A binder for this site on a DUF6894 domain-containing protein from Mesorhizobium had to deal with mixed chemistry. Nonpolar side chains from helices and strands lay among charged groups, many of them acidic, which are costly to remove from water without a polar partner.

Target sequence: MPVFFFDIQDGKTRSPDTEGTEYLGIAEAQADAIRMLVAIAQDEWHDGVKSALAVQVYDDKHRPVVAAKIDCAVTVYDGPLRAN

Starting nanobody (VHH) sequence: QVQLQESGGGLVQAGGSLRLSCTTSGFTGIIYRLSWFRQAPGEEREFVGAISLISDSTDYADSVKGRFTISRDNAKNTFYLQMNSLKTEDTAVYYCAAKGYYLYGSSGSRIYWGQGTQVTVSS

Here is the predicted structure of the unmutated complex.
């Protein structure tokens, strides 16, 4: 089964994957990359504002095969409170 | 099989220093948060500090802030708790913990605990 490596970053730092994980194929690795981004964002964004989290997936020849990104943007409008 | 192993605990005089180590192995997935907790006899396990492997940001309990520092060595899969200006109140079993996303099969976020290392601070 092909092996893929996941390199996670928030734009400033990288957390490289040196172990690798076997998958049935690239589609399964891609699905896990997306689920992983959502799970990490849920755990890590609770204490502060984070704008983006990304993963680069590499094959066993260090070639990039998938890139995924999750963004959160918040707009707070400055205006008077309105009662119903 | 995920394993976390603490080392570096022992006896130390108040005002002294000690460095704990935690080595991680066997994790199938991505570790994104490393933490230290401690538990004194008859008390609940309490948070000491953590580092995000994604942002490199650190967070500390108020009781240890300014005295304790977390660092890591990714080449050795090891992270450390440097404890300075130790007080008798710091006496506890210290646990390292890793939070990560388990890949493939039973995928999802999990927390794994070490076995603990005793730190005793004498006056």
């Amino acid at each position: 089964m092909p092996v893929f490596f996941f390199d996670i970053q928030d734009g400033k730092t990288r957390s490289p994957d040196t172990e690798g994980t076997e998958y049935l194929g690239i589609a399964e690795a891609q699905a896990d990359a997306i689920r992983m981004l959502v799970a990490i964002a849920q755990d890590e964004w609770h204490d502060g504002v984070k704008s983006a989290l990304a993963v680069q997936v590499y094959d066993d020849k260090h070639r990039p095969v998938v890139a995924a990104k999750i963004d959160c943007a918040v707009t707070v409008y400055d205006g008077p409170l309105r009662a119903n | 099989q995920v394993q976390l192993q603490e080392s570096g605990g022992g006896l130390v005089q108040a005002g002294g220093s000690l460095r704990l180590s935690c080595t991680t192995s066997g994790f199938t997935g991505i570790i994104y948060r490393l933490s230290w907790f401690r538990q004194a006899p008859g008390e609940e396990r309490e948070f000491v500090g953590a580092i995000s492997l994604i942002s490199d940001s650190t967070d500390y309990a108020d009781s240890v802030k300014g005295r304790f520092t977390i660092s890591r060595d990714n080449a050795k899969n090891t992270f450390y708790l440097q404890m300075n200006s130790l007080k008798t109140e710091d006496t506890a079993v210290y646990y390292c913990a890793a939070k990560g996303y388990y890949l493939y099969g039973s995928s999802g976020s999990r927390i794994y605990w070490g076995q603990g290392t005793q730190v005793t601070v004498s006056s």

All structures and binding effects were predicted by computation, and none was measured. Residues were numbered sequentially along each chain, not by an antibody scheme. Each mutant was compared with the parent, meaning the best design up to that point.

The substitution Y32E replaced a CDR1 tyrosine that lay against target I40, D43 and E44 and hydrogen-bonded to D43. Predicted binding was greatly reduced. The mutant could not be placed reliably on the target, plausibly because a carboxylate now faced acidic residues where a hydrogen-bond donor had been.

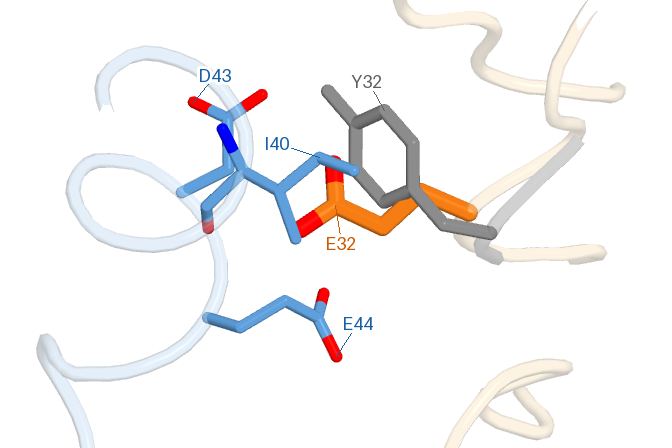
Y32E overlaid on the parent's pose near target I40, D43 and E44, with the old side chain gray, the new one orange and target residues blue. Only one of the repeated predictions is pictured each time, with dashes for its possible hydrogen bonds; the description keeps to bonds found in a majority of the models.

In CDR3, K99R exchanged a lysine that formed a salt bridge with target D43. The predicted effect was negligible, and lysine was kept. Arginine made the same bridge, suggesting that either cation suited this position.

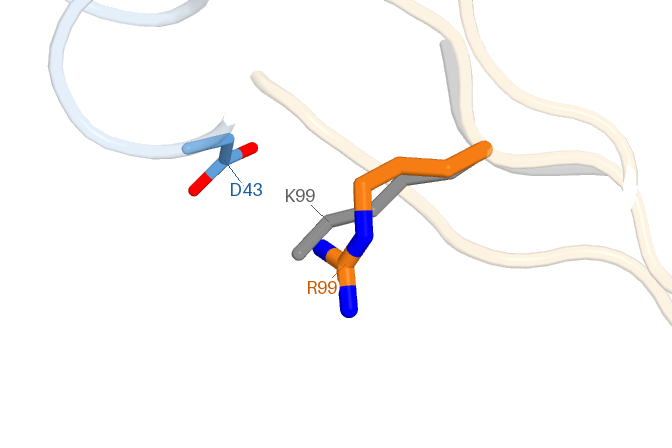
K99R beside target D43.

Y104G removed a CDR3 side chain that rested on target M1 and Y23, from a residue whose backbone hydrogen-bonded to target D32. This mutant was expected to be a stronger binder and became the parent. Glycine kept the bond to D32 and added a backbone bond to Y23, although binder I54 lost its bond to target T13. Removing the ring may have let the main chain settle closer to the target.

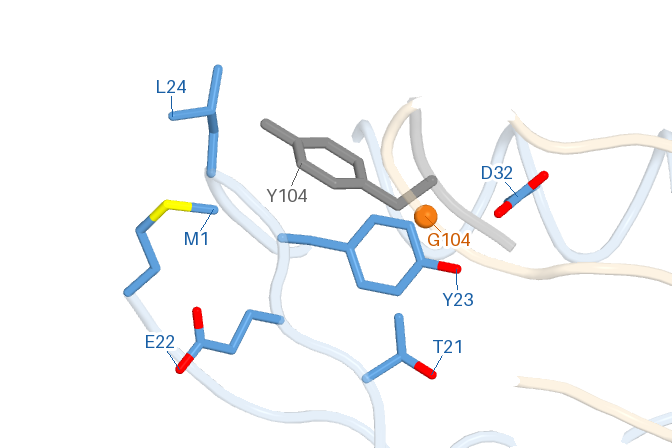
Y104G with target residues including M1, Y23 and D32.

L103N placed an amide at the neighboring CDR3 position, where leucine contacted target F6 and T21. The predicted effect was negative. Asparagine reached the same residues, but a polar group was probably a poorer partner for the ring of F6.

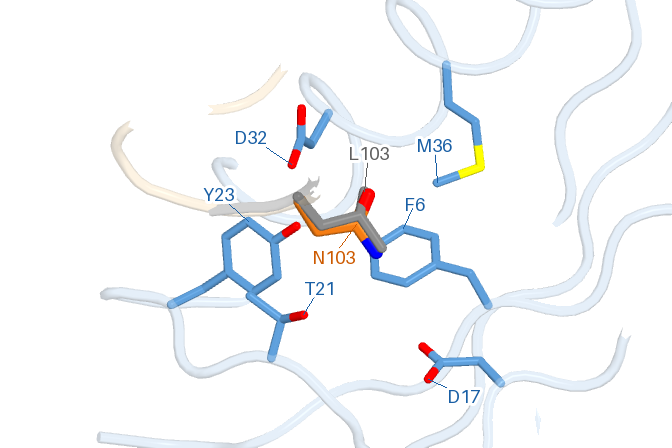
L103N near target F6, T21 and M36.

I30V shortened a CDR1 side chain that touched target D17 and M36. Predicted binding was essentially unchanged, and the parent was retained. Valine met target I8 and M36, so the exchanged contacts may have been of similar value.

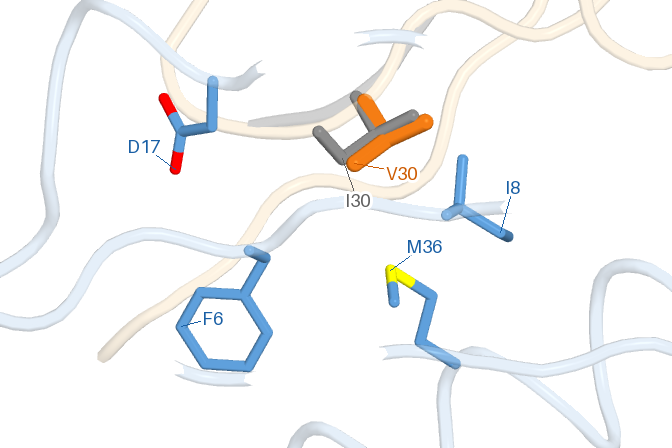
I30V among target F6, I8, D17 and M36.

S52G deleted the CDR2 hydroxyl that hydrogen-bonded to target E44. The mutant was expected to bind about as well as the parent and was not adopted. Glycine only grazed E44, while binder R33 gained packing against it, which may have offset the lost bond.

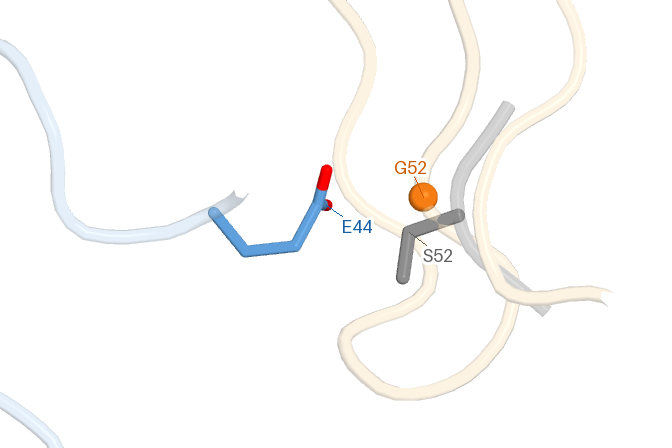
S52G beside target E44.

Y32G stripped away the CDR1 side chain that covered target I40, D43 and E44. The predicted effect was strongly negative. No dependable binding pose emerged, as with glutamate. Since glycine added no charge, losing the packing and the hydrogen bond to D43 seemed damaging in itself, though extra loop flexibility could have contributed.

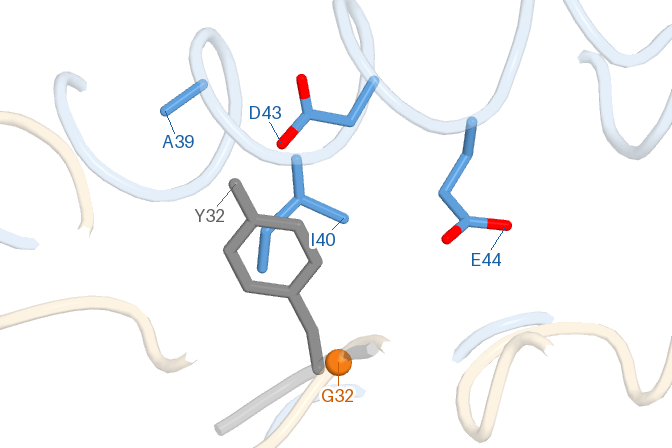
Y32G with target A39, I40, D43 and E44.

L103R introduced a positive charge where the binder's leucine met target F6 and T21. Predicted binding was reduced. Arginine preserved those contacts and formed a salt bridge with target D17, but this apparently did not repay the cost of bringing a charged group into partly nonpolar surroundings.

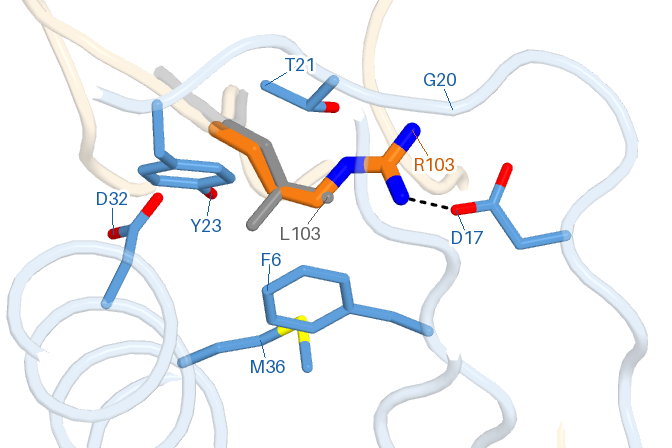
L103R near target F6, D17 and T21.

R33K altered the CDR1 residue that was salt-bridged to target E44. There was no appreciable change in predicted binding, so arginine stayed. Lysine maintained the bridge, implying that the particular shape of the cation mattered little.

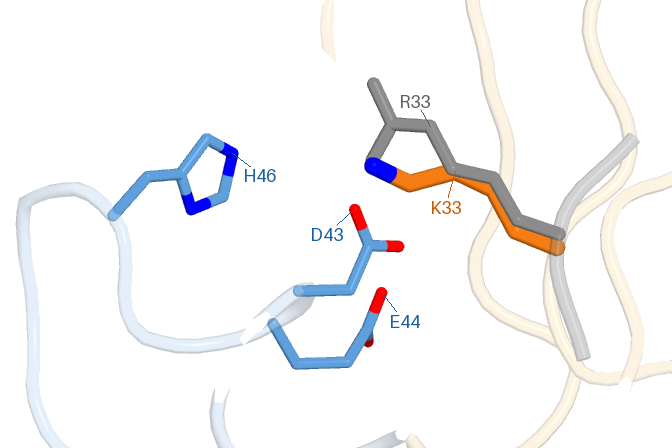
R33K with target D43, E44 and H46.

L103I swapped the CDR3 leucine lying on target F6 and T21 for its isomer. The result was expected to be a weaker binder. Isoleucine kept both neighbors and reached target M36, but binder I30 lost contact with M36, and binder G104 lost its backbone bonds to target Y23 and D32. Branching next to the main chain may have displaced the loop.

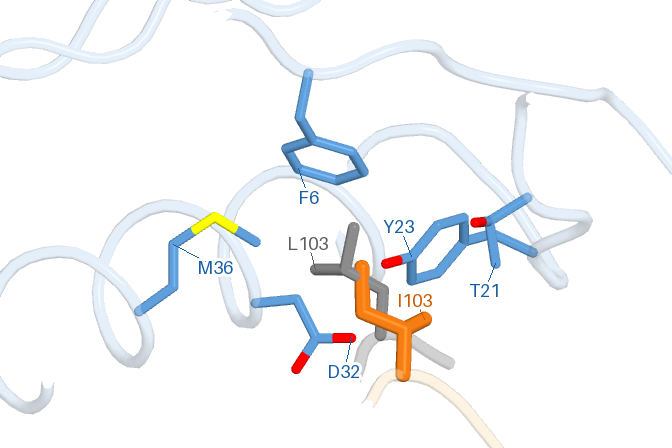
L103I among target F6, T21, Y23, D32 and M36.

L103F put an aromatic ring in place of the same leucine, next to target F6 and T21. The predicted effect was neutral, and leucine was kept. Phenylalanine touched these residues and target M36, while binder I30 shifted from M36 to target I8. The backbone bonds of binder G104 survived, which may explain the difference from isoleucine.

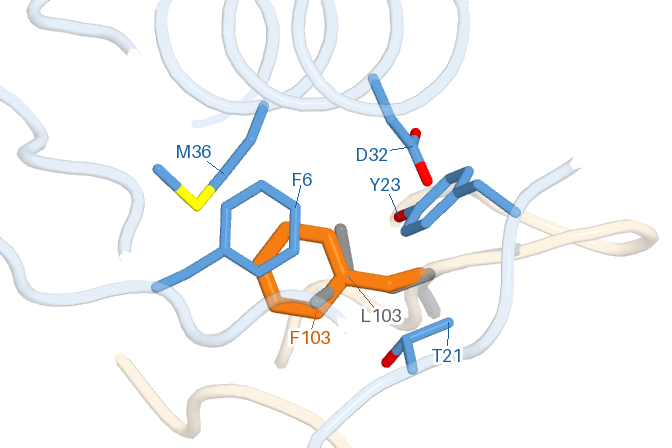
L103F among target F6, T21, Y23, D32 and M36.

Y32N substituted a small amide for the CDR1 tyrosine that spanned target I40, D43 and E44. Predicted binding stayed about the same, leaving the parent in place. Asparagine still touched I40 and hydrogen-bonded to D43, although the salt bridge from binder R33 to E44 disappeared. Together with the glutamate and glycine mutants, this suggested that a neutral hydrogen-bond donor with some packing was sufficient, even without a ring.

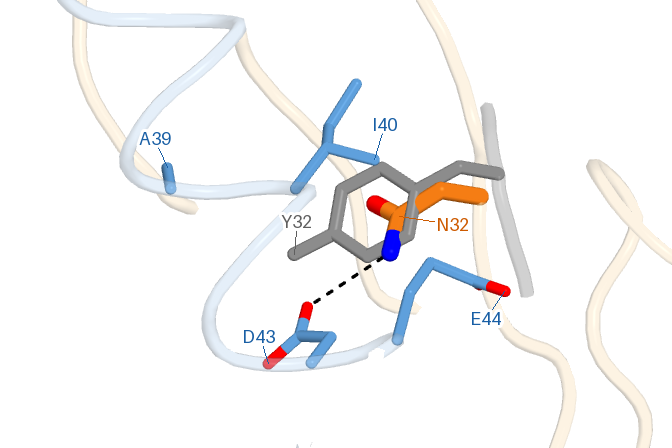
Y32N with target A39, I40, D43 and E44.

L103D brought a carboxylate to the binder position that contacted target F6 and T21. The mutant was expected to be a much weaker binder. Aspartate left F6 and only brushed target T21, Y23 and D32, while binder G104 and S107 lost their hydrogen bonds to the target. Lost nonpolar contact and repulsion from D32 probably combined to unseat this part of CDR3.

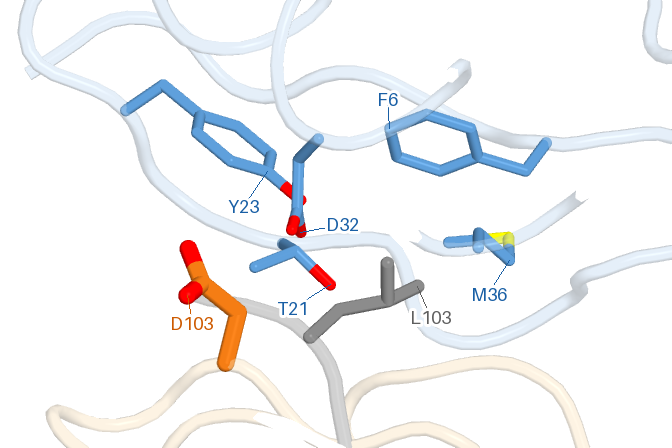
L103D near target F6, T21, Y23 and D32.

I30F enlarged the CDR1 side chain that lay against target D17 and M36. Predicted binding was improved, and the substitution was carried forward alongside Y104G. Phenylalanine rested on target I8 instead, while binder R33 and I54 gained packing against target E44 and I54 left target D10. Valine had also reached I8 without benefit, so the larger ring may have filled the space better or subtly reseated the loops.

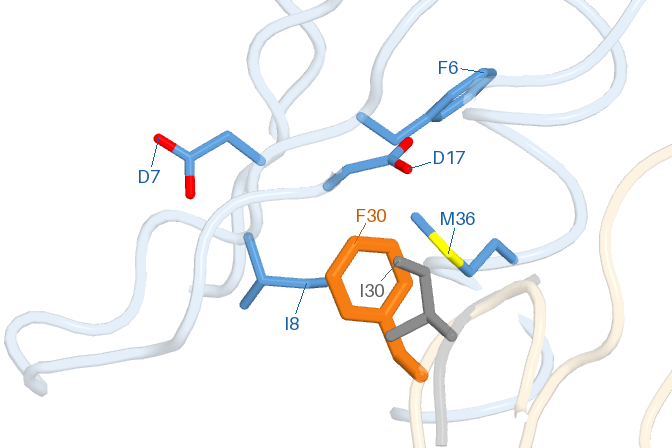
I30F near target F6, I8, D17 and M36.

Y102E replaced a CDR3 tyrosine that had no persistent contact with the target. The predicted effect was positive, making this mutant the parent. Glutamate made no lasting contact either. Elsewhere, binder F30 gained contact with target D17, binder L103 reached target M36, and the backbone of binder I31 hydrogen-bonded to target R14. An indirect effect on loop conformation was possible, but the contacts did not establish a cause.

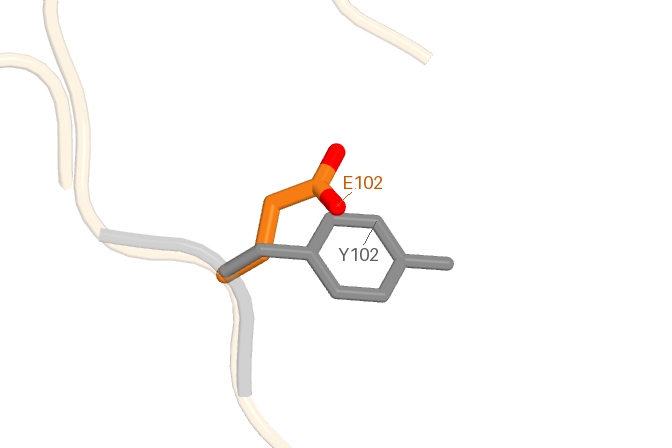
Y102E, with no target residue near enough to be drawn.

L103P introduced proline where the CDR3 leucine now touched target F6, T21 and M36. Predicted binding was reduced. Proline held on to F6 and T21 but not M36, and binder S107 lost its hydrogen bond to target D32. Its short reach and constrained backbone were both plausible causes.

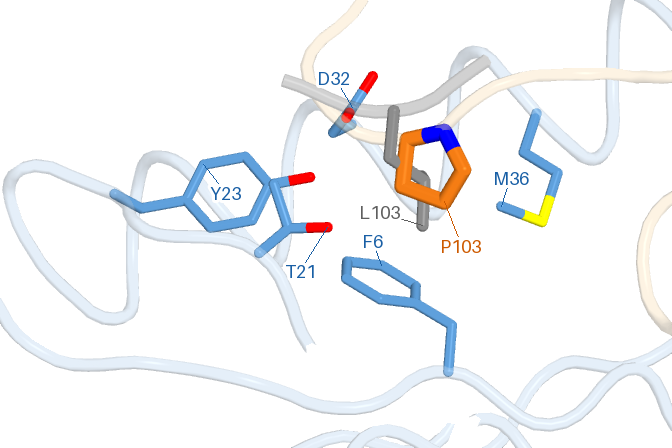
L103P among target F6, T21, Y23, D32 and M36.

The best design overall combined I30F, Y102E and Y104G. It had a confidently modelled interface and was expected to be a much stronger binder than the starting nanobody.

Final sequence: QVQLQESGGGLVQAGGSLRLSCTTSGFTGFIYRLSWFRQAPGEEREFVGAISLISDSTDYADSVKGRFTISRDNAKNTFYLQMNSLKTEDTAVYYCAAKGYELGGSSGSRIYWGQGTQVTVSS

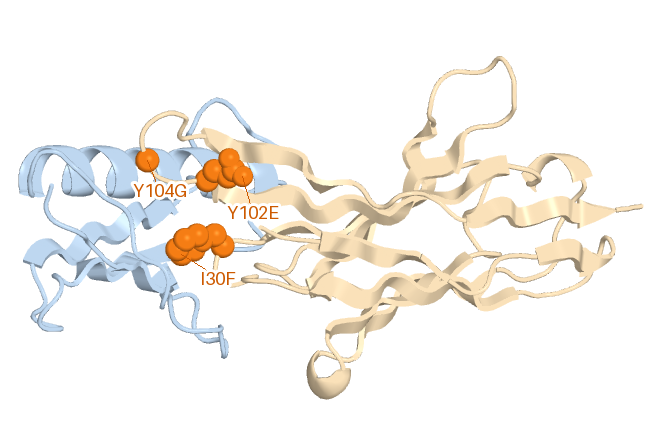
The final complex, with the target pale blue, the binder pale orange and the side chains that differ from the start as orange spheres.

Taken together, the predictions favored a binder that covered the nonpolar patch of target F6, I8 and M36 and supplied polar partners around it. On the patch, they favored phenylalanine at binder position 30 and leucine or phenylalanine at 103. Glycine was preferred to tyrosine at 104, where the backbone bonded to target Y23 and D32. Facing target I40, D43 and E44, they favored a neutral hydrogen-bond donor at binder position 32, either tyrosine or asparagine. Lysine and arginine served about equally in the salt bridges from binder positions 33 and 99, although uncharged residues were not tried there, and the hydroxyl at 52 was dispensable. The substitutions to avoid were glutamate or glycine at 32, and asparagine, arginine, isoleucine, proline or especially aspartate at 103. Added negative charge was favored only at 102, away from direct contact with the target.